Engineer: What is the target?

Analyst: A DUF3791 domain-containing protein from the FCB group of bacteria, possibly just one domain of it.

Engineer: The target sequence is: MTYEQLDFTTYCIGLLACRLGMNQRDVYDKLKESSILDDYIVKAYEVLHTFSSDYIADDLLGYMKEKGVIE

The starting antibody Fv is: VH: QVQLVQSGAEMKKPGSSVKVSCKASGGSFNKFNIDWVRQAPGQGLEWMGGINRDFGTTKYAEKFQGRLTITADRATNTAYMELSSLRFEDTAIYYCARDSAEYQALGNMAYWGQGTLVTVSS VL: DIVMTQSPLSLPVTPGEPASISCRSNQSLEYGGGKTALNWYLQRPGQSPQVLIYFVYKQAPGVPDRFSGSGSGTDFTLKISRVEAEDVGVYYCMQIAQLPPTFGPGTKVDIK

Predicted complex (target, then binder):
Amino acid sequence: MTYEQLDFTTYCIGLLACRLGMNQRDVYDKLKESSILDDYIVKAYEVLHTFSSDYIADDLLGYMKEKGVIE
Amino acid sequence: QVQLVQSGAEMKKPGSSVKVSCKASGGSFNKFNIDWVRQAPGQGLEWMGGINRDFGTTKYAEKFQGRLTITADRATNTAYMELSSLRFEDTAIYYCARDSAEYQALGNMAYWGQGTLVTVSS
Amino acid sequence: DIVMTQSPLSLPVTPGEPASISCRSNQSLEYGGGKTALNWYLQRPGQSPQVLIYFVYKQAPGVPDRFSGSGSGTDFTLKISRVEAEDVGVYYCMQIAQLPPTFGPGTKVDIK
């Protein structure tokens, strides 16, 4: 994981924590459990970091629902 | 409805600079990415660069790095591009574009300005 | 940079008939999560480009149902189920899977 990927991952966790009303550790755990963190957020950094905050938050929420880690 | 209005046509000499403006009406640039694309006469489309409003980062195609500057003014809802050291090959129509609320990403160009013809000649 | 190609470069059409435009990339446009970063644009004569399709399949608002996209990986198709006279112009595919975004060379659609 590069420094830029880590910075972006932390940013995404913060966005989702705000949207879900959860602490960041619980968001991290759900993203790790679903493999979204490693296989999407980190791996697709080159595309995802060009997205706006509202778009990436909605996209990640949808993906988490699809994976069954949130309602 | 979002409408992007660009500044008027420019006649420039080689070695000079041009600054093109792009003003949004019926919407705001504050949350949206703005991209610049050019089209030489009879040619296809070429992405030049863009600005991500959320991160405040600017990206440039490598061939324009060092002579293209993209900025935005939140107060006037206007984006700018400035291309320096103009050459005859820079003669083109220059477009600005904004993404949609549905697909907000740099390069995801939904709404386009009318274009600004920049002609570089001696 | 990802190189995009299109086929054919010129496509004469008869109104009422289907039409198909091919787009190819020299690298996969898949970026993760089952998603592929390929858009289609139409530039009508004397006009700015307009988006038709996002992310291979997703029709932009206000675009007629006769336009559809398909494909995966490096091979993509835009289909017009019934060509209308207003469909003339140059069609471009474009990738955003990697900066810089790059366009195909365009396919000029004309009424024959």

Where is the site?

Analyst: Mainly on the target's helices and the loop holding Phe51 and Ser52. Numbering runs sequentially along each chain. All structures and binding effects here are computed predictions, not measurements.

Engineer: Is the variant with heavy D54E, light Y31V and light G33P expected to bind worse than the start?

Analyst: Yes, worse. Heavy Asp54 originally hydrogen-bonds to target Ser53, light Tyr31 rests against target Tyr40, Ala44 and Val47, and light Gly33 skims the surface. The variant has no reliable pose, so the cause is unclear.

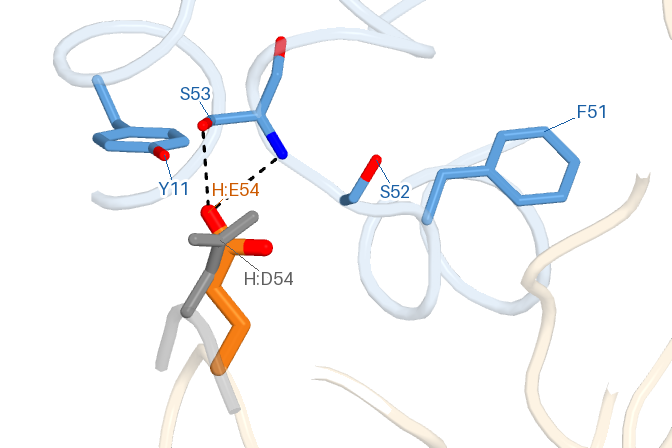
Heavy D54E near target Ser52 and Ser53, with the old side chain gray, the new orange and target residues blue. Here and below, any dashes link polar atoms that lie close in one sampled model; the text counts only contacts that most of the models share.

Engineer: Sort heavy F55D, Q104L and A105L together: stronger, weaker or unchanged?

Analyst: Predicted weaker, with placement uncertain. Heavy Phe55 loses the ring that meets target Phe8 and Tyr11, and leucine cannot supply heavy Gln104's side-chain bond to target Ser52. Heavy Leu105 might also crowd target Phe51.

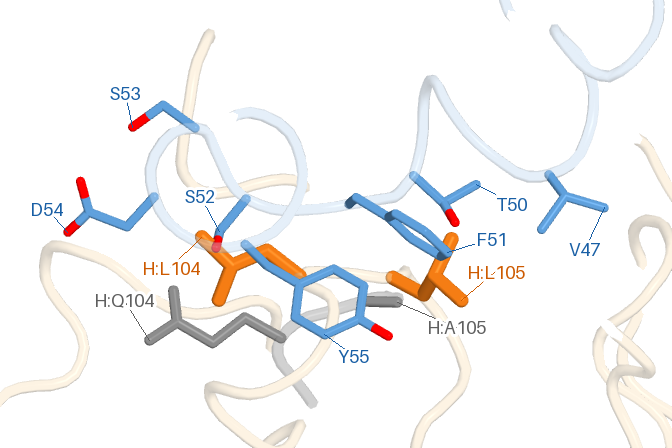
Heavy Q104L and A105L overlaid on the earlier pose, near target Phe51, Ser52 and Tyr55.

Engineer: Do heavy F55V and light Y31K weaken or strengthen the grip?

Analyst: They weaken the predicted grip, leaving no dependable pose. Both remove aromatic rings from largely nonpolar patches, but their effects cannot be separated.

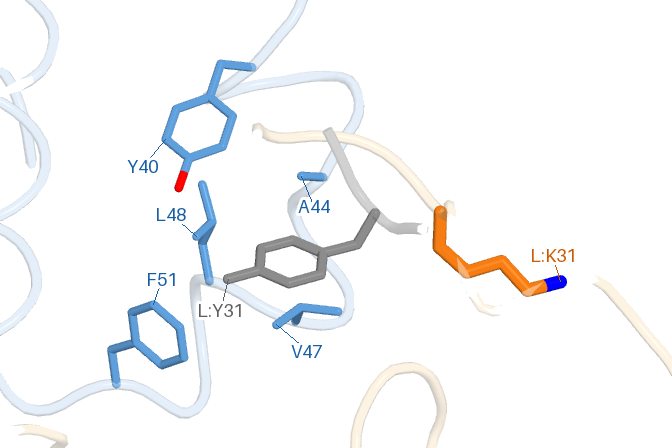
Light Y31K overlaid on the earlier pose, near target Tyr40, Ala44 and Val47.

Engineer: Will heavy L106F bind worse?

Analyst: No, about equally in the prediction. Like leucine, phenylalanine lies against target Thr50 and bonds to it through the binder's backbone. New contacts with target His49 and Thr50 elsewhere bring no clear gain, so the start remains the running best.

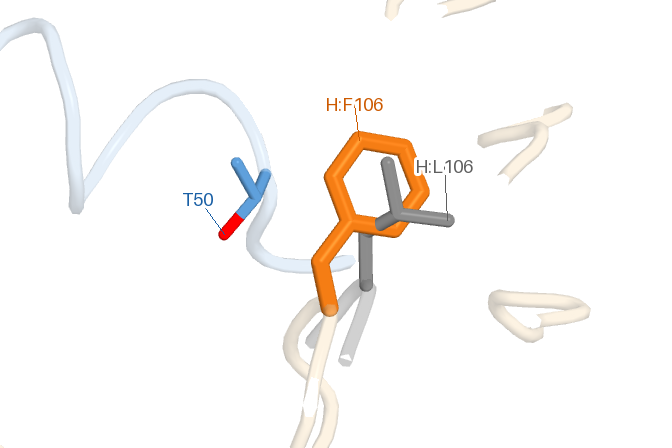
Heavy L106F beside target Thr50.

Engineer: Where do you sort heavy K59L with light G32Q?

Analyst: Under weaker predicted binding. The original residues only graze target His49 and Tyr40, respectively. With the new pose uncertain, contacts don't explain the decline.

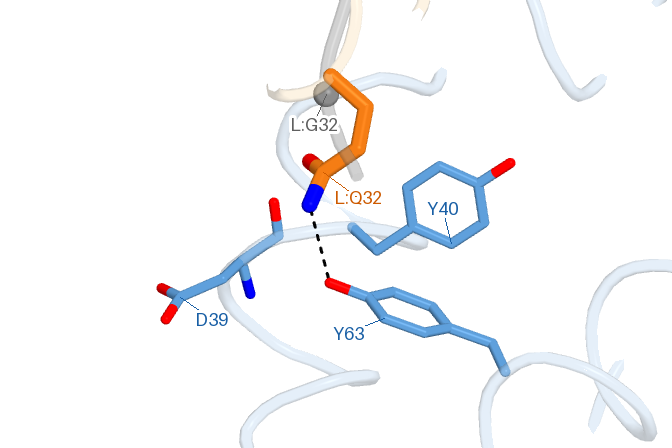
Light G32Q near target Asp39, Tyr40 and Tyr63.

Engineer: What does heavy Q104S do to the grip?

Analyst: It strengthens the modelled grip and becomes the running best. Serine keeps both hydrogen bonds to target Ser52 and the packing on target Tyr55, although heavy Lys31's salt bridge to target Asp54 drops out. A shorter polar side chain may make those bonds with less loss of flexibility.

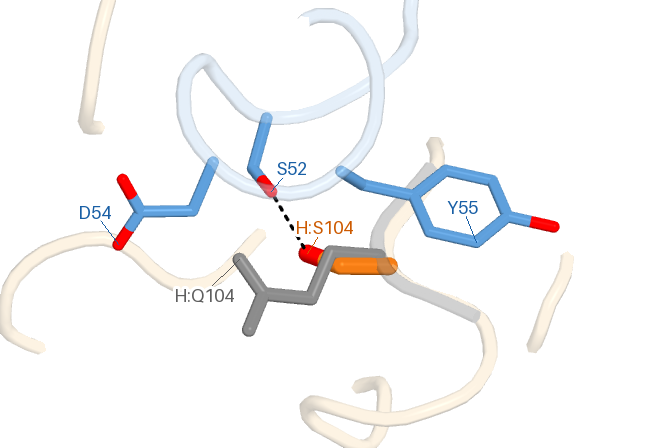
Heavy Q104S near target Ser52, Asp54 and Tyr55.

Engineer: Does adding heavy N33D and light Y31F make binding worse?

Analyst: Yes, far worse as predicted, with no trustworthy pose. Heavy Asn33 bonds to target Thr50's backbone, and aspartate lacks its amide donor. Light Phe31 keeps the ring but loses the hydroxyl. Either could matter.

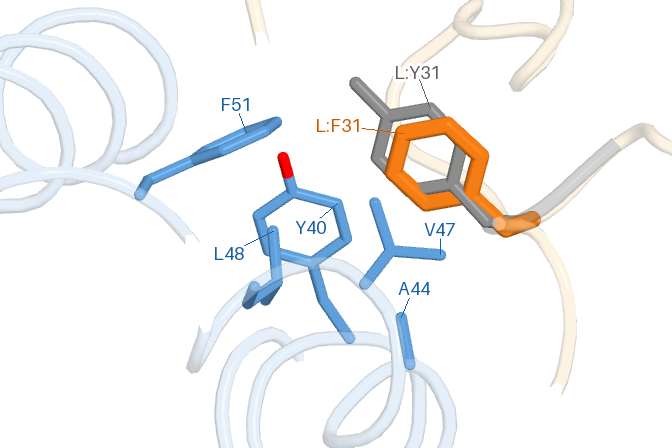
Light Y31F near target Tyr40, Ala44, Val47 and Leu48.

Engineer: Which bin suits heavy D54E with A105G?

Analyst: Much stronger predicted binding, so both join the running best. Heavy Glu54 retains the bonds to target Ser53, while heavy Gly105 largely gives up packing on target Phe51. Heavy Ser104 now packs there and rearranges its bonding to target Ser52. Heavy Lys59 gains a bond to target His49, and heavy Leu106 loses its backbone pairing with target Thr50. Glycine may let the loop settle closer, but neither edit is isolated.

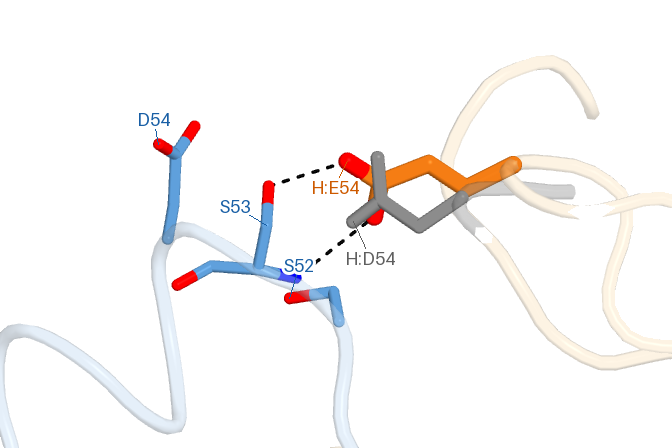
Heavy D54E near target Ser52, Ser53 and Asp54.

Engineer: Do heavy F55L, heavy S104Y and light G33R tighten or loosen the hold?

Analyst: They loosen it greatly in the prediction, and placement becomes uncertain. The ring facing target Tyr11 goes, while bulk replaces the serine beside target Phe51 and the glycine near target Tyr40. Crowding is plausible.

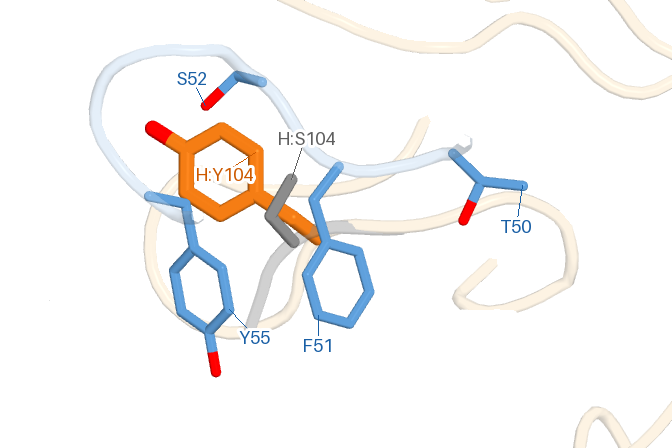
Heavy S104Y near target Phe51, Ser52 and Tyr55.

Engineer: Is light L99Y going to bind worse?

Analyst: No, about equally by prediction, and it isn't kept. Leucine packs against target Glu46 and bonds to it through the binder's backbone. Tyrosine only brushes it, suggesting this contact contributes little.

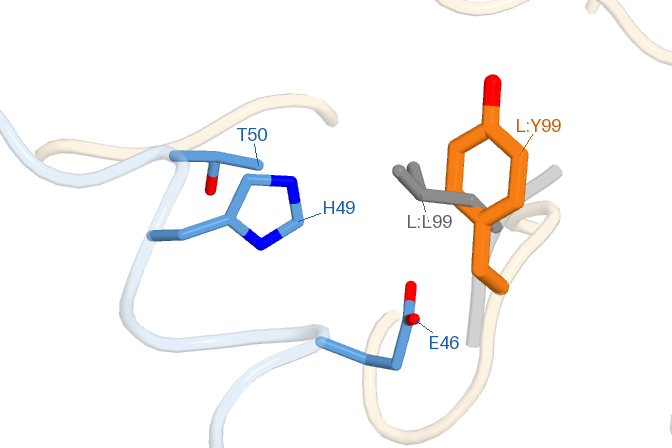
Light L99Y near target Glu46, His49 and Thr50.

Engineer: How would you sort heavy K31R with K59Y?

Analyst: No predicted change, so neither carries forward. Heavy Lys31's salt bridge to target Asp54, present again in the running best, gives way to an arginine hydrogen bond with target Ser53. Heavy Tyr59 bonds to and packs against target His49 as lysine does, so charge seems optional there.

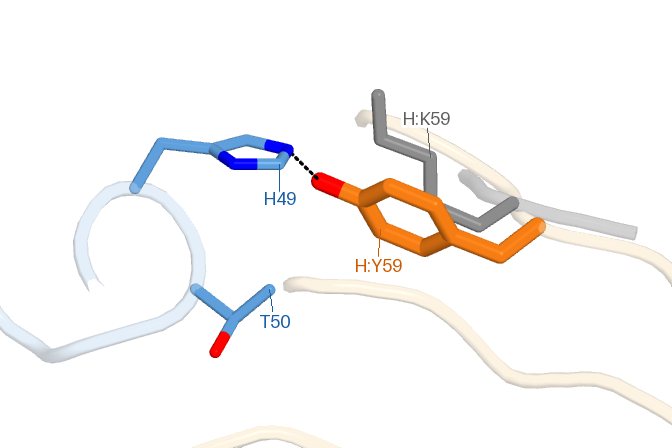
Heavy K59Y near target His49 and Thr50.

Engineer: Do heavy K31S and F55Y weaken or strengthen the grip?

Analyst: Neither: the computed grip is essentially unchanged, and the running best stays. Serine loses that salt bridge. Tyrosine preserves ring packing on target Tyr11 and adds hydrogen bonds to it and to the backbone of target Phe51 and Ser53. Gains and losses may cancel.

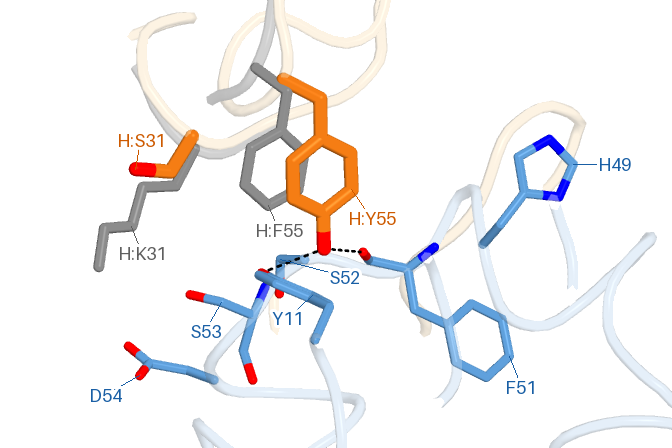
Heavy F55Y and K31S near target Tyr11, Phe51, Ser53 and Asp54.

Engineer: Should light Y31M bind worse?

Analyst: No, predicted binding is similar, and it isn't adopted. Methionine keeps the packing on target Val47 but not Ala44, while light Lys35 shifts its packing from target Tyr40 to Phe51. A long nonpolar side chain apparently suffices.

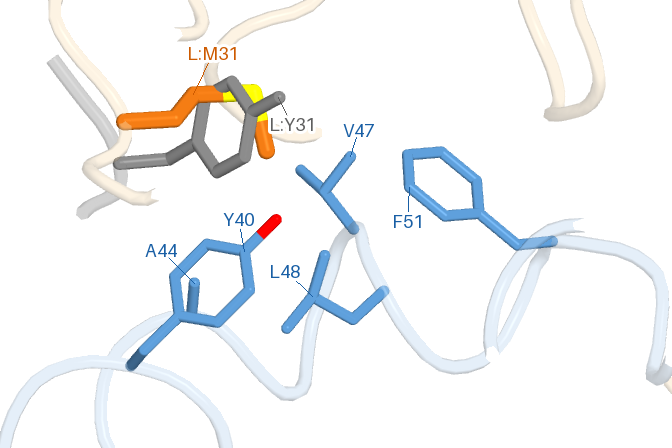
Light Y31M near target Ala44, Val47 and Phe51.

Engineer: Which bin takes heavy R53M, heavy L106Q and light A97V?

Analyst: Stronger predicted binding, and all three enter the running best. Heavy position 53 has no stable target contact either way. Heavy Gln106 keeps leucine's packing and backbone bond with target Thr50. Light Val97 grazes target Glu46 as well as Val47, while light Leu99 stops packing on that glutamate. These small shifts don't explain the gain.

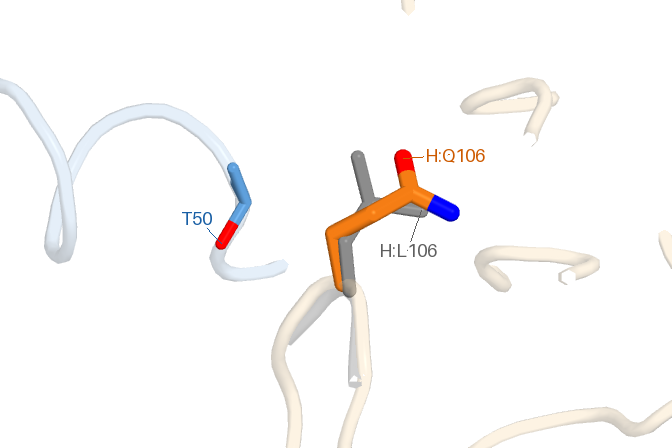
Heavy L106Q beside target Thr50.

Engineer: Does heavy N33A strengthen or weaken the hold?

Analyst: It sharply weakens the predicted hold and is dropped. Alanine loses asparagine's bond to target Thr50's backbone and makes no lasting contact. Together with the aspartate variant, this suggests the amide matters.

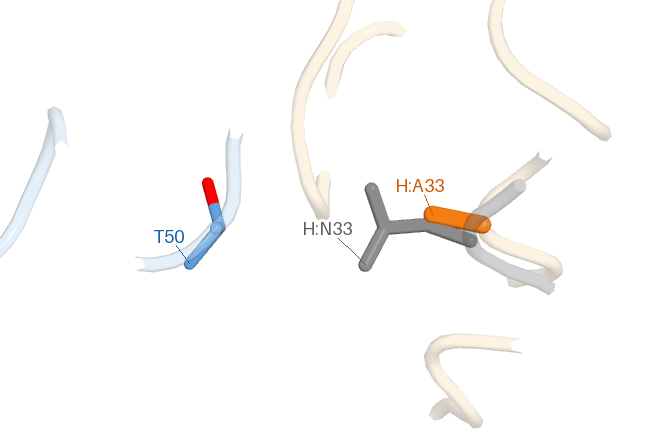
Heavy N33A beside target Thr50.

Engineer: Which design is best overall?

Analyst: The one with heavy R53M, D54E, Q104S, A105G and L106Q plus light A97V. It has a confidently modelled interface and far better predicted binding than the start.

Its sequence is: VH: QVQLVQSGAEMKKPGSSVKVSCKASGGSFNKFNIDWVRQAPGQGLEWMGGINMEFGTTKYAEKFQGRLTITADRATNTAYMELSSLRFEDTAIYYCARDSAEYSGQGNMAYWGQGTLVTVSS VL: DIVMTQSPLSLPVTPGEPASISCRSNQSLEYGGGKTALNWYLQRPGQSPQVLIYFVYKQAPGVPDRFSGSGSGTDFTLKISRVEAEDVGVYYCMQIVQLPPTFGPGTKVDIK

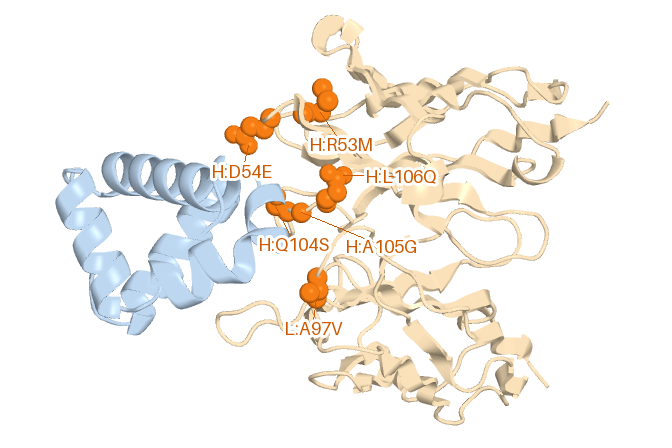
The final complex, with the target pale blue, the binder pale orange and side chains differing from the start as orange spheres.

Engineer: What does this target want from a binder?

Analyst: The predictions favor hydrogen bonds along target His49 to Ser53: amides at heavy 33 and 52 for Thr50's backbone, glutamate at heavy 54 for Ser53, and lysine or tyrosine at heavy 59 for His49. They favor small residues at heavy 104 and 105, while heavy 106 accepts varied side chains against target Thr50.

Around that core, they favor an aromatic at heavy 55 for target Tyr11 and tyrosine or methionine at light 31 for target Val47. Light Lys35's salt bridge to target Asp59 persists, though it is untested. Above all, avoid losing heavy Asn33. Bulk at heavy 104 and replacing the light-chain glycines at 32 and 33 also look risky, though that evidence comes only from combined edits.